# Side-chain changes in a minibinder against a Paenibacillus DUF7716 protein

The target, a DUF7716 domain-containing protein from Paenibacillus: MSRYEDRMADYKRRSRPDSMTFAHLQELVAIHGQLHNEWLYTNVDYWEEDPLHTPVYYFSEEWLWEQEEQGLAVQNDREDLLPAGLANTGIQTWLELATFEDIIDVLRQAKQPVSLTMNVMALKHYYKYDAFLDYDQAASRIQIIQVLQQVAEHKQSEAI

The starting binder, 64 residues long: LGLLTRQRLRKKVYRKMYEGPPEDYDDFFNIYKEVLSEMGIDLTEEEIYDAMEQQHPEMKEIFQ

Structure prediction before any mutation:
Amino acid sequence: MSRYEDRMADYKRRSRPDSMTFAHLQELVAIHGQLHNEWLYTNVDYWEEDPLHTPVYYFSEEWLWEQEEQGLAVQNDREDLLPAGLANTGIQTWLELATFEDIIDVLRQAKQPVSLTMNVMALKHYYKYDAFLDYDQAASRIQIIQVLQQVAEHKQSEAI
Amino acid sequence: LGLLTRQRLRKKVYRKMYEGPPEDYDDFFNIYKEVLSEMGIDLTEEEIYDAMEQQHPEMKEIFQ
Repeated sequence: MSRYEDRMADYKRRSRPDSMTFAHLQELVAIHGQLHNEWLYTNVDYWEEDPLHTPVYYFSEEWLWEQEEQGLAVQNDREDLLPAGLANTGIQTWLELATFEDIIDVLRQAKQPVSLTMNVMALKHYYKYDAFLDYDQAASRIQIIQVLQQVAEHKQSEAI
Repeated sequence: LGLLTRQRLRKKVYRKMYEGPPEDYDDFFNIYKEVLSEMGIDLTEEEIYDAMEQQHPEMKEIFQ
């Protein structure tokens, strides 16, 4: 047995669930650091429009392979392996769990409270630009958005 | 390589390693090269080694 096989056997003995579903983003953020080295799945278009309420799924790859051998998982049009019941729902690979956790951790480096809005902003930024958004960048964007909203609200109140 | 391509690459490499565990770093390089070829990605050997080291830094330690 190779040293790689020995390393992988030790890795597999770590507690890892086969699958989980997170109905709300807060639930996924709350479990930070409790899962290992697997992938997150969602309907990315729906998540971009409603990140707080679009389900996110966790599936271990090894569990998916076992399901495929039993005819219980199939590939979607993007070649993502998924449980058969999800293959035609628009669900696709979103982020590696480790990457999701890194995105949240970069925000936390400032040692200041990180809002759910900042988490959403950083997640959207990473998926679109393949780059981390840090706390200062997120805070600056929130301030700009708030200023623009105040200007728009002022113009509407004048227009009656 | 973009985010979606890197994700597919990592998944395909991991599956091949699971199905046929590499015995040394040359085996790992060959798996990586095979997956890139299947994906139609044309990288030089130097670029392949750089990507392997960036995405899988632990593999050199495993094989010494």

The site mixes aromatic and acidic residues, and the binder's first helix lies across it. The start of that helix meets target Tyr126, Tyr127 and Asp130. Its middle faces target Trp39, Tyr41, Glu79, Thr93 and Glu96, and its end reaches target Glu62, Trp65 and Glu68.

Every structure and binding outcome here comes from computation rather than experiment.

## R15V

R15V in the binder is expected to lower affinity for the target sharply. Binder Arg15 rests against target Trp65 and forms a salt bridge with target Glu68. Valine is short and uncharged, so it probably fills neither role. The variant has no reliable bound structure, and the starting design is kept.

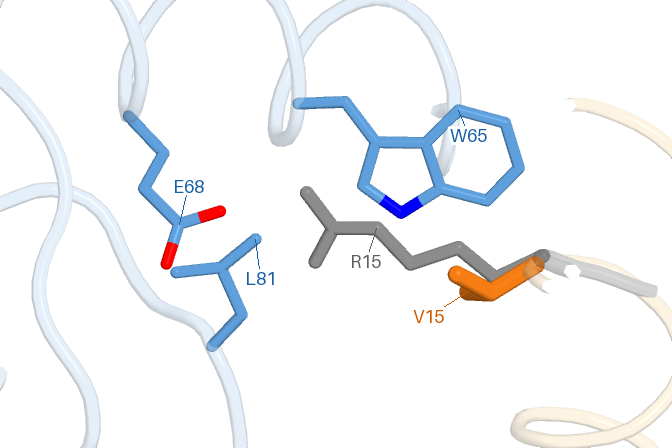
R15V overlaid on the earlier pose, with the old side chain gray, the new one orange, and target Trp65, Glu68 and Leu81 blue. These views use one predicted model apiece and draw its polar contacts as dashes; only those that persist from model to model count as bonds in the text.

## K11L

As far as predicted binding goes, K11L is strongly detrimental. Binder Lys11 lies against target Trp39 and hydrogen-bonds to target Tyr41 and Thr93. Leucine offers hydrocarbon for the ring but nothing for the hydroxyl groups, which may be why no dependable pose emerges. Lys11 stays.

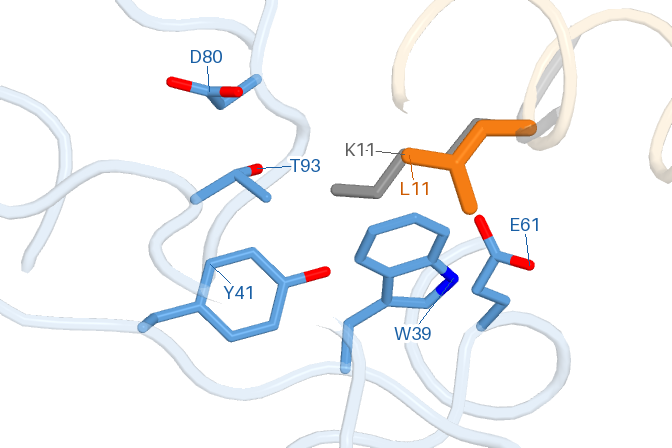
K11L overlaid on the earlier pose, near target Trp39, Tyr41 and Thr93.

## Q7F

Q7F is predicted to make the design bind much worse. Binder Gln7 touches target Trp39 and hydrogen-bonds to the backbone of target Trp94. A phenyl ring cannot make that bond and may be too bulky for the space. The variant cannot be placed with confidence and is dropped.

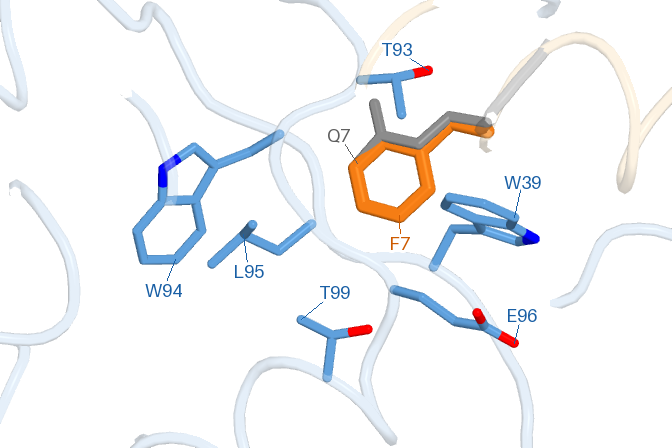
Q7F overlaid on the earlier pose, near target Trp39, Trp94 and Glu96.

## K11V and P22L

Carrying K11V and P22L, the modelled complex appears far less stable than the best design so far. Valine removes the amine that binder Lys11 offers target Tyr41 and Thr93, while binder Pro22 sits in a loop with no lasting target contact. The pose becomes uncertain. K11L makes position 11 a suspect, but the effects cannot be separated, and neither change is kept.

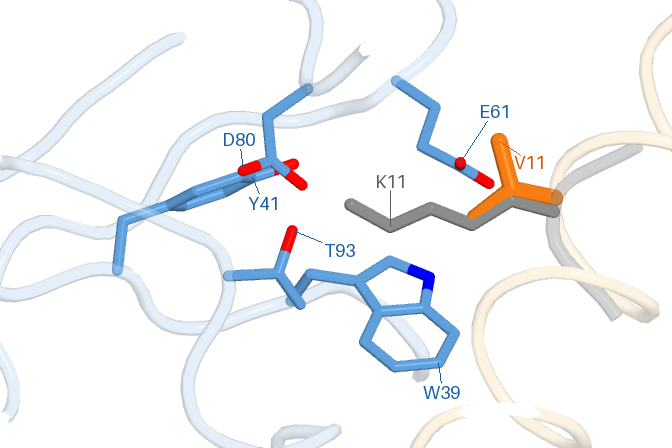
K11V overlaid on the earlier pose, near target Trp39, Tyr41 and Thr93.

## G2N

In terms of predicted binding, G2N is an improvement over the best design so far. Binder position 2 lies in the loop before the first helix, and neither residue touches the target consistently, so its contacts do not explain the gain. G2N is carried forward.

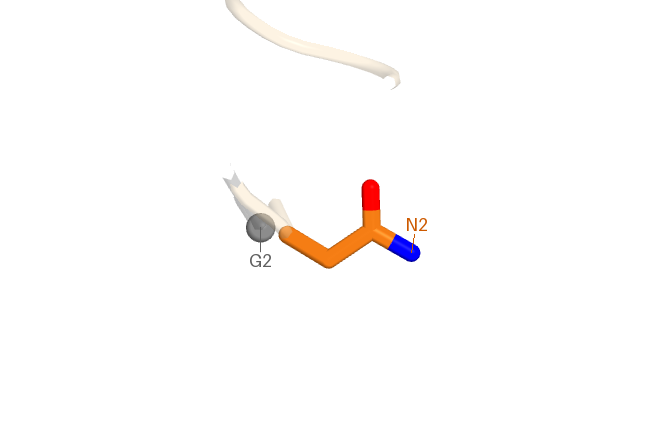
G2N, with no target residue near enough to be drawn.

## Y14E

Y14E is expected to lower affinity greatly. Binder Tyr14 hydrogen-bonds to target Glu62 in the starting model, but with G2N it only grazes target Trp65. Little contact is there to lose, so a likelier problem is the negative charge brought toward an acidic surface. No trustworthy pose results, and the change is discarded.

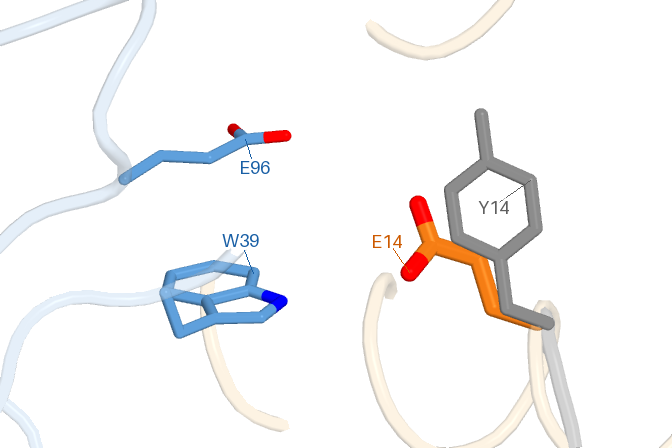
Y14E overlaid on the earlier pose, with target Trp39 and Glu96.

## R15L and E61D

For binding the target, R15L with E61D is predicted to be highly detrimental. Leucine cannot reproduce binder Arg15's salt bridge to target Glu68, even if it could cover target Trp65. Binder Glu61, in the fourth helix, only brushes target Tyr4 beforehand. The loss of a reliable pose echoes R15V, although the shorter aspartate may contribute. Both changes are dropped.

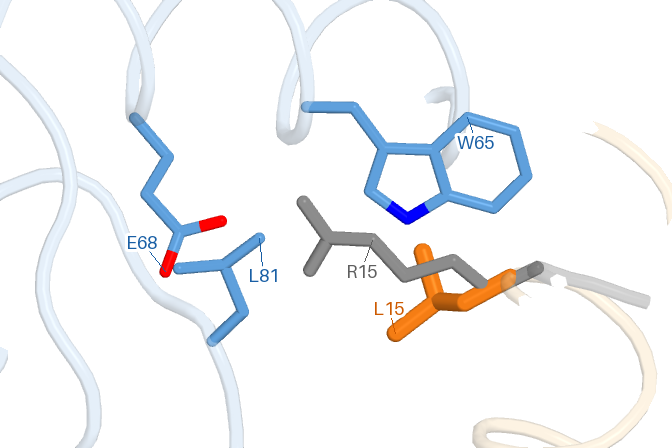
R15L overlaid on the earlier pose, near target Trp65, Glu68 and Leu81.

## R10N

R10N makes the design a much weaker binder in the prediction. In the best design so far, binder Arg10 leans on target Trp39 and pairs with target Glu96. Asparagine lacks the charge and probably the reach for these contacts. The binding mode becomes unclear, and Arg10 stays.

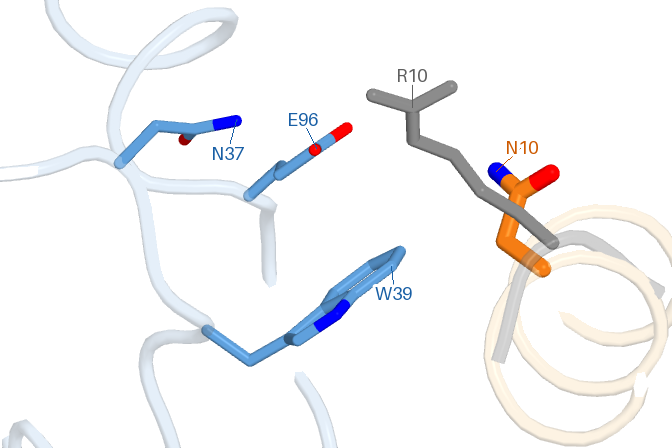
R10N overlaid on the earlier pose, near target Asn37, Trp39 and Glu96.

## R10L

With R10L, the computed complex appears less stable than the best design so far. Leucine keeps the contact with target Trp39 but gives up the salt bridge to target Glu96. Elsewhere, binder Tyr18 meets target Lys12, binder Pro21 meets target Tyr4, and the backbone of binder Glu61 hydrogen-bonds to target Arg3. These additions apparently do not compensate, and the change is not kept.

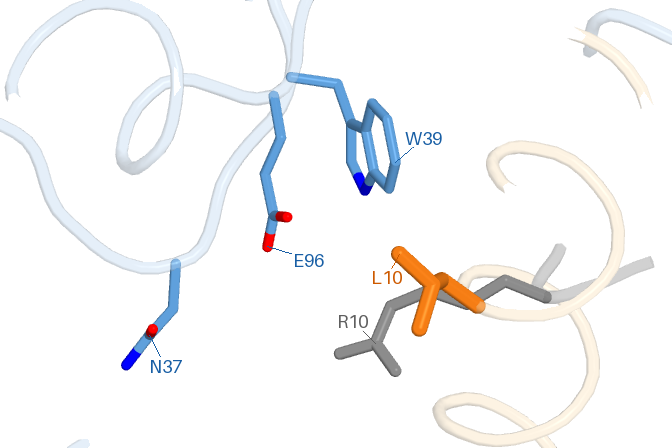
R10L beside target Asn37, Trp39 and Glu96.

## Y18N

In terms of modelled binding, Y18N is a large step backward. Binder Tyr18 lies against target Glu62 and Trp65 at the end of the first helix. A small amide probably cannot replace the ring's broad surface, and the variant has no convincing placement. Tyr18 stays.

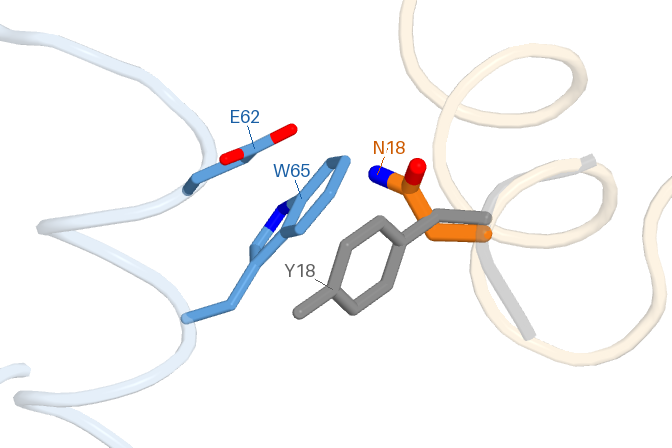
Y18N overlaid on the earlier pose, near target Glu62 and Trp65.

## R10Y

R10Y is expected to lower affinity for the target. Tyrosine still meets target Trp39 but loses the salt bridge to target Glu96, and the variant is dropped even though binder Tyr14 regains its hydrogen bond to target Glu62. Leucine and tyrosine both cost less than asparagine, suggesting that packing and charge each contribute here.

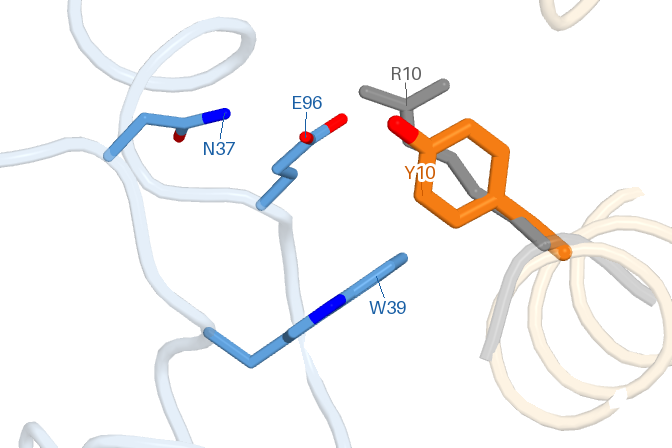
R10Y beside target Asn37, Trp39 and Glu96.

## R6F

As far as computed binding goes, R6F is severely detrimental. Binder Arg6 forms a salt bridge with target Asp130. Phenylalanine would leave that carboxylate without its partner, a plausible reason why the pose becomes unreliable. Arg6 is retained.

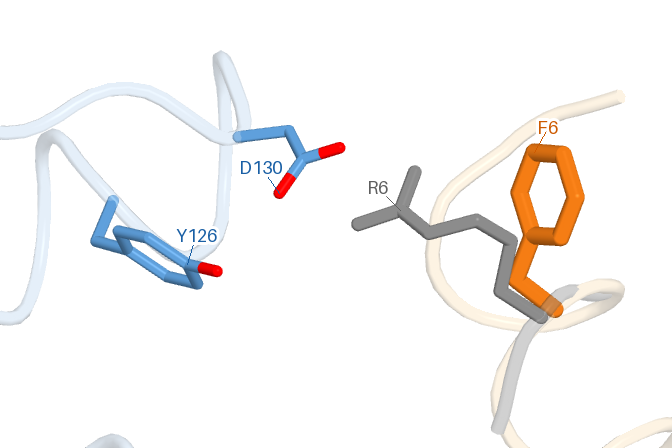
R6F beside target Tyr126 and Asp130.

## Q7H

Q7H is predicted to make the design bind far worse. In the best design so far, binder Gln7 contacts target Trp39 without its earlier backbone hydrogen bond. Histidine is polar, yet like phenylalanine it yields no dependable pose, suggesting that a rigid ring fits poorly here. Gln7 stays.

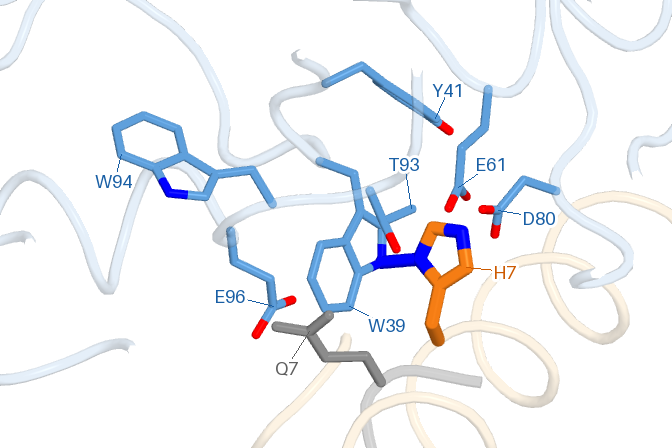
Q7H among target Trp39, Tyr41, Thr93 and Trp94.

## Y14S

Carrying Y14S, the modelled complex appears more stable than the best design so far. Where binder Tyr14 only skims target Trp65, serine settles against it. A small neutral side chain may allow a closer fit without the repulsion suspected for glutamate. Y14S is carried forward alongside G2N.

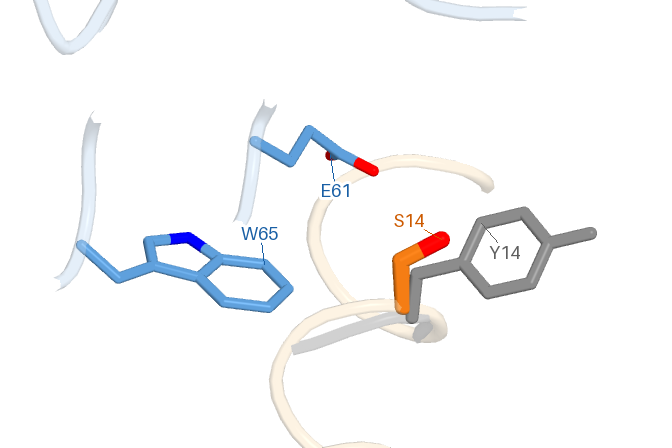
Y14S beside target Glu61 and Trp65.

## L3W

For predicted binding, L3W is a major step backward. Binder Leu3 nestles against target Tyr126 and Tyr127. Tryptophan keeps these contacts, adds target Leu95 and Asp130, and hydrogen-bonds to the backbone of target Tyr127. However, binder Arg10 loses its packing against target Trp39 and Glu96. The larger ring may shift the helix, gaining local contact at the expense of the site's center. Leu3 stays.

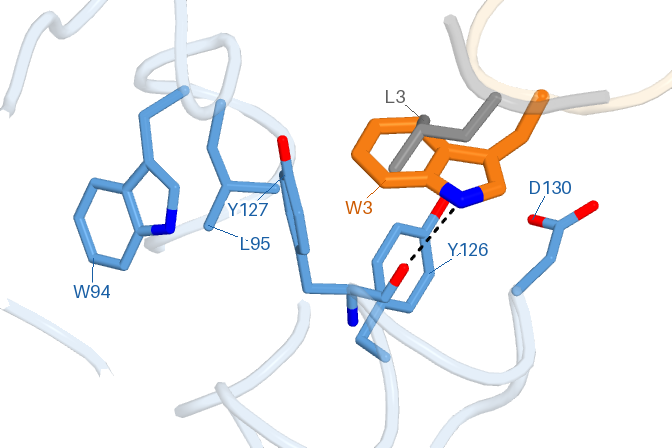
L3W among target Leu95, Tyr126, Tyr127 and Asp130.

## R8K and R10K

Together, R8K and R10K are expected to raise affinity for the target. Binder Lys8 preserves the salt bridge to target Glu79. Binder Lys10, like the arginine before it, lies against target Trp39 and Glu96 and pairs with the latter's charge. These unchanged contacts do not explain the gain, and neither change can be credited alone. Both are kept.

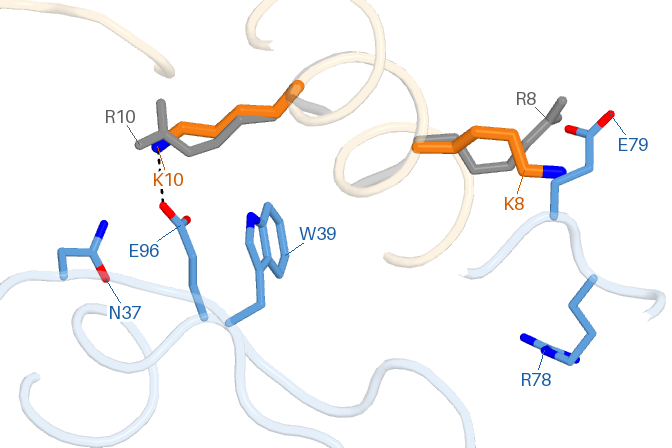
R8K and R10K with target Trp39, Arg78, Glu79 and Glu96.

## The design with G2N, R8K, R10K and Y14S

The best design overall: LNLLTRQKLKKKVSRKMYEGPPEDYDDFFNIYKEVLSEMGIDLTEEEIYDAMEQQHPEMKEIFQ

It is predicted to bind far better than the starting design, and its interface is modelled with confidence. Beyond the first helix, binder Glu61 touches target Tyr4 and forms a salt bridge with target Arg7.

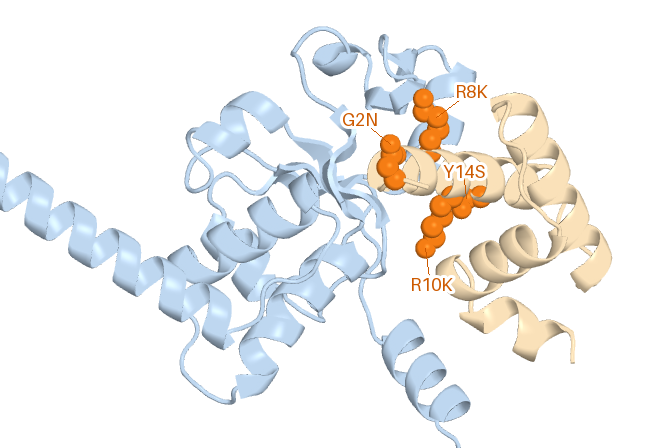
The final complex, with the target pale blue, the binder pale orange, and side chains that differ from the start as orange spheres.

## What this target wants from a binder

The predictions favor a helix whose long, positively charged side chains reach the target's acids: binder Arg6 to target Asp130, Lys8 and Lys12 to target Glu79, Lys10 to target Glu96, and Arg15 to target Glu68. Binder positions 10, 11 and 15 appear to do double duty, lying against a tryptophan while making a salt bridge or, for Lys11, hydrogen bonds to target Tyr41 and Thr93.

Among the other binder residues compared, the predictions prefer asparagine at 2, leucine at 3, flexible glutamine at 7, small neutral serine at 14 and aromatic tyrosine at 18. Binder Leu4, which meets target Tyr127, is never varied, and neither is Lys12.

They disfavor removing the positive charge at binder positions 6, 10, 11 or 15, placing a ring at 7 or an acid at 14, and shrinking 18 to asparagine. They also disfavor tryptophan at 3, where extra local contacts come with lost packing elsewhere.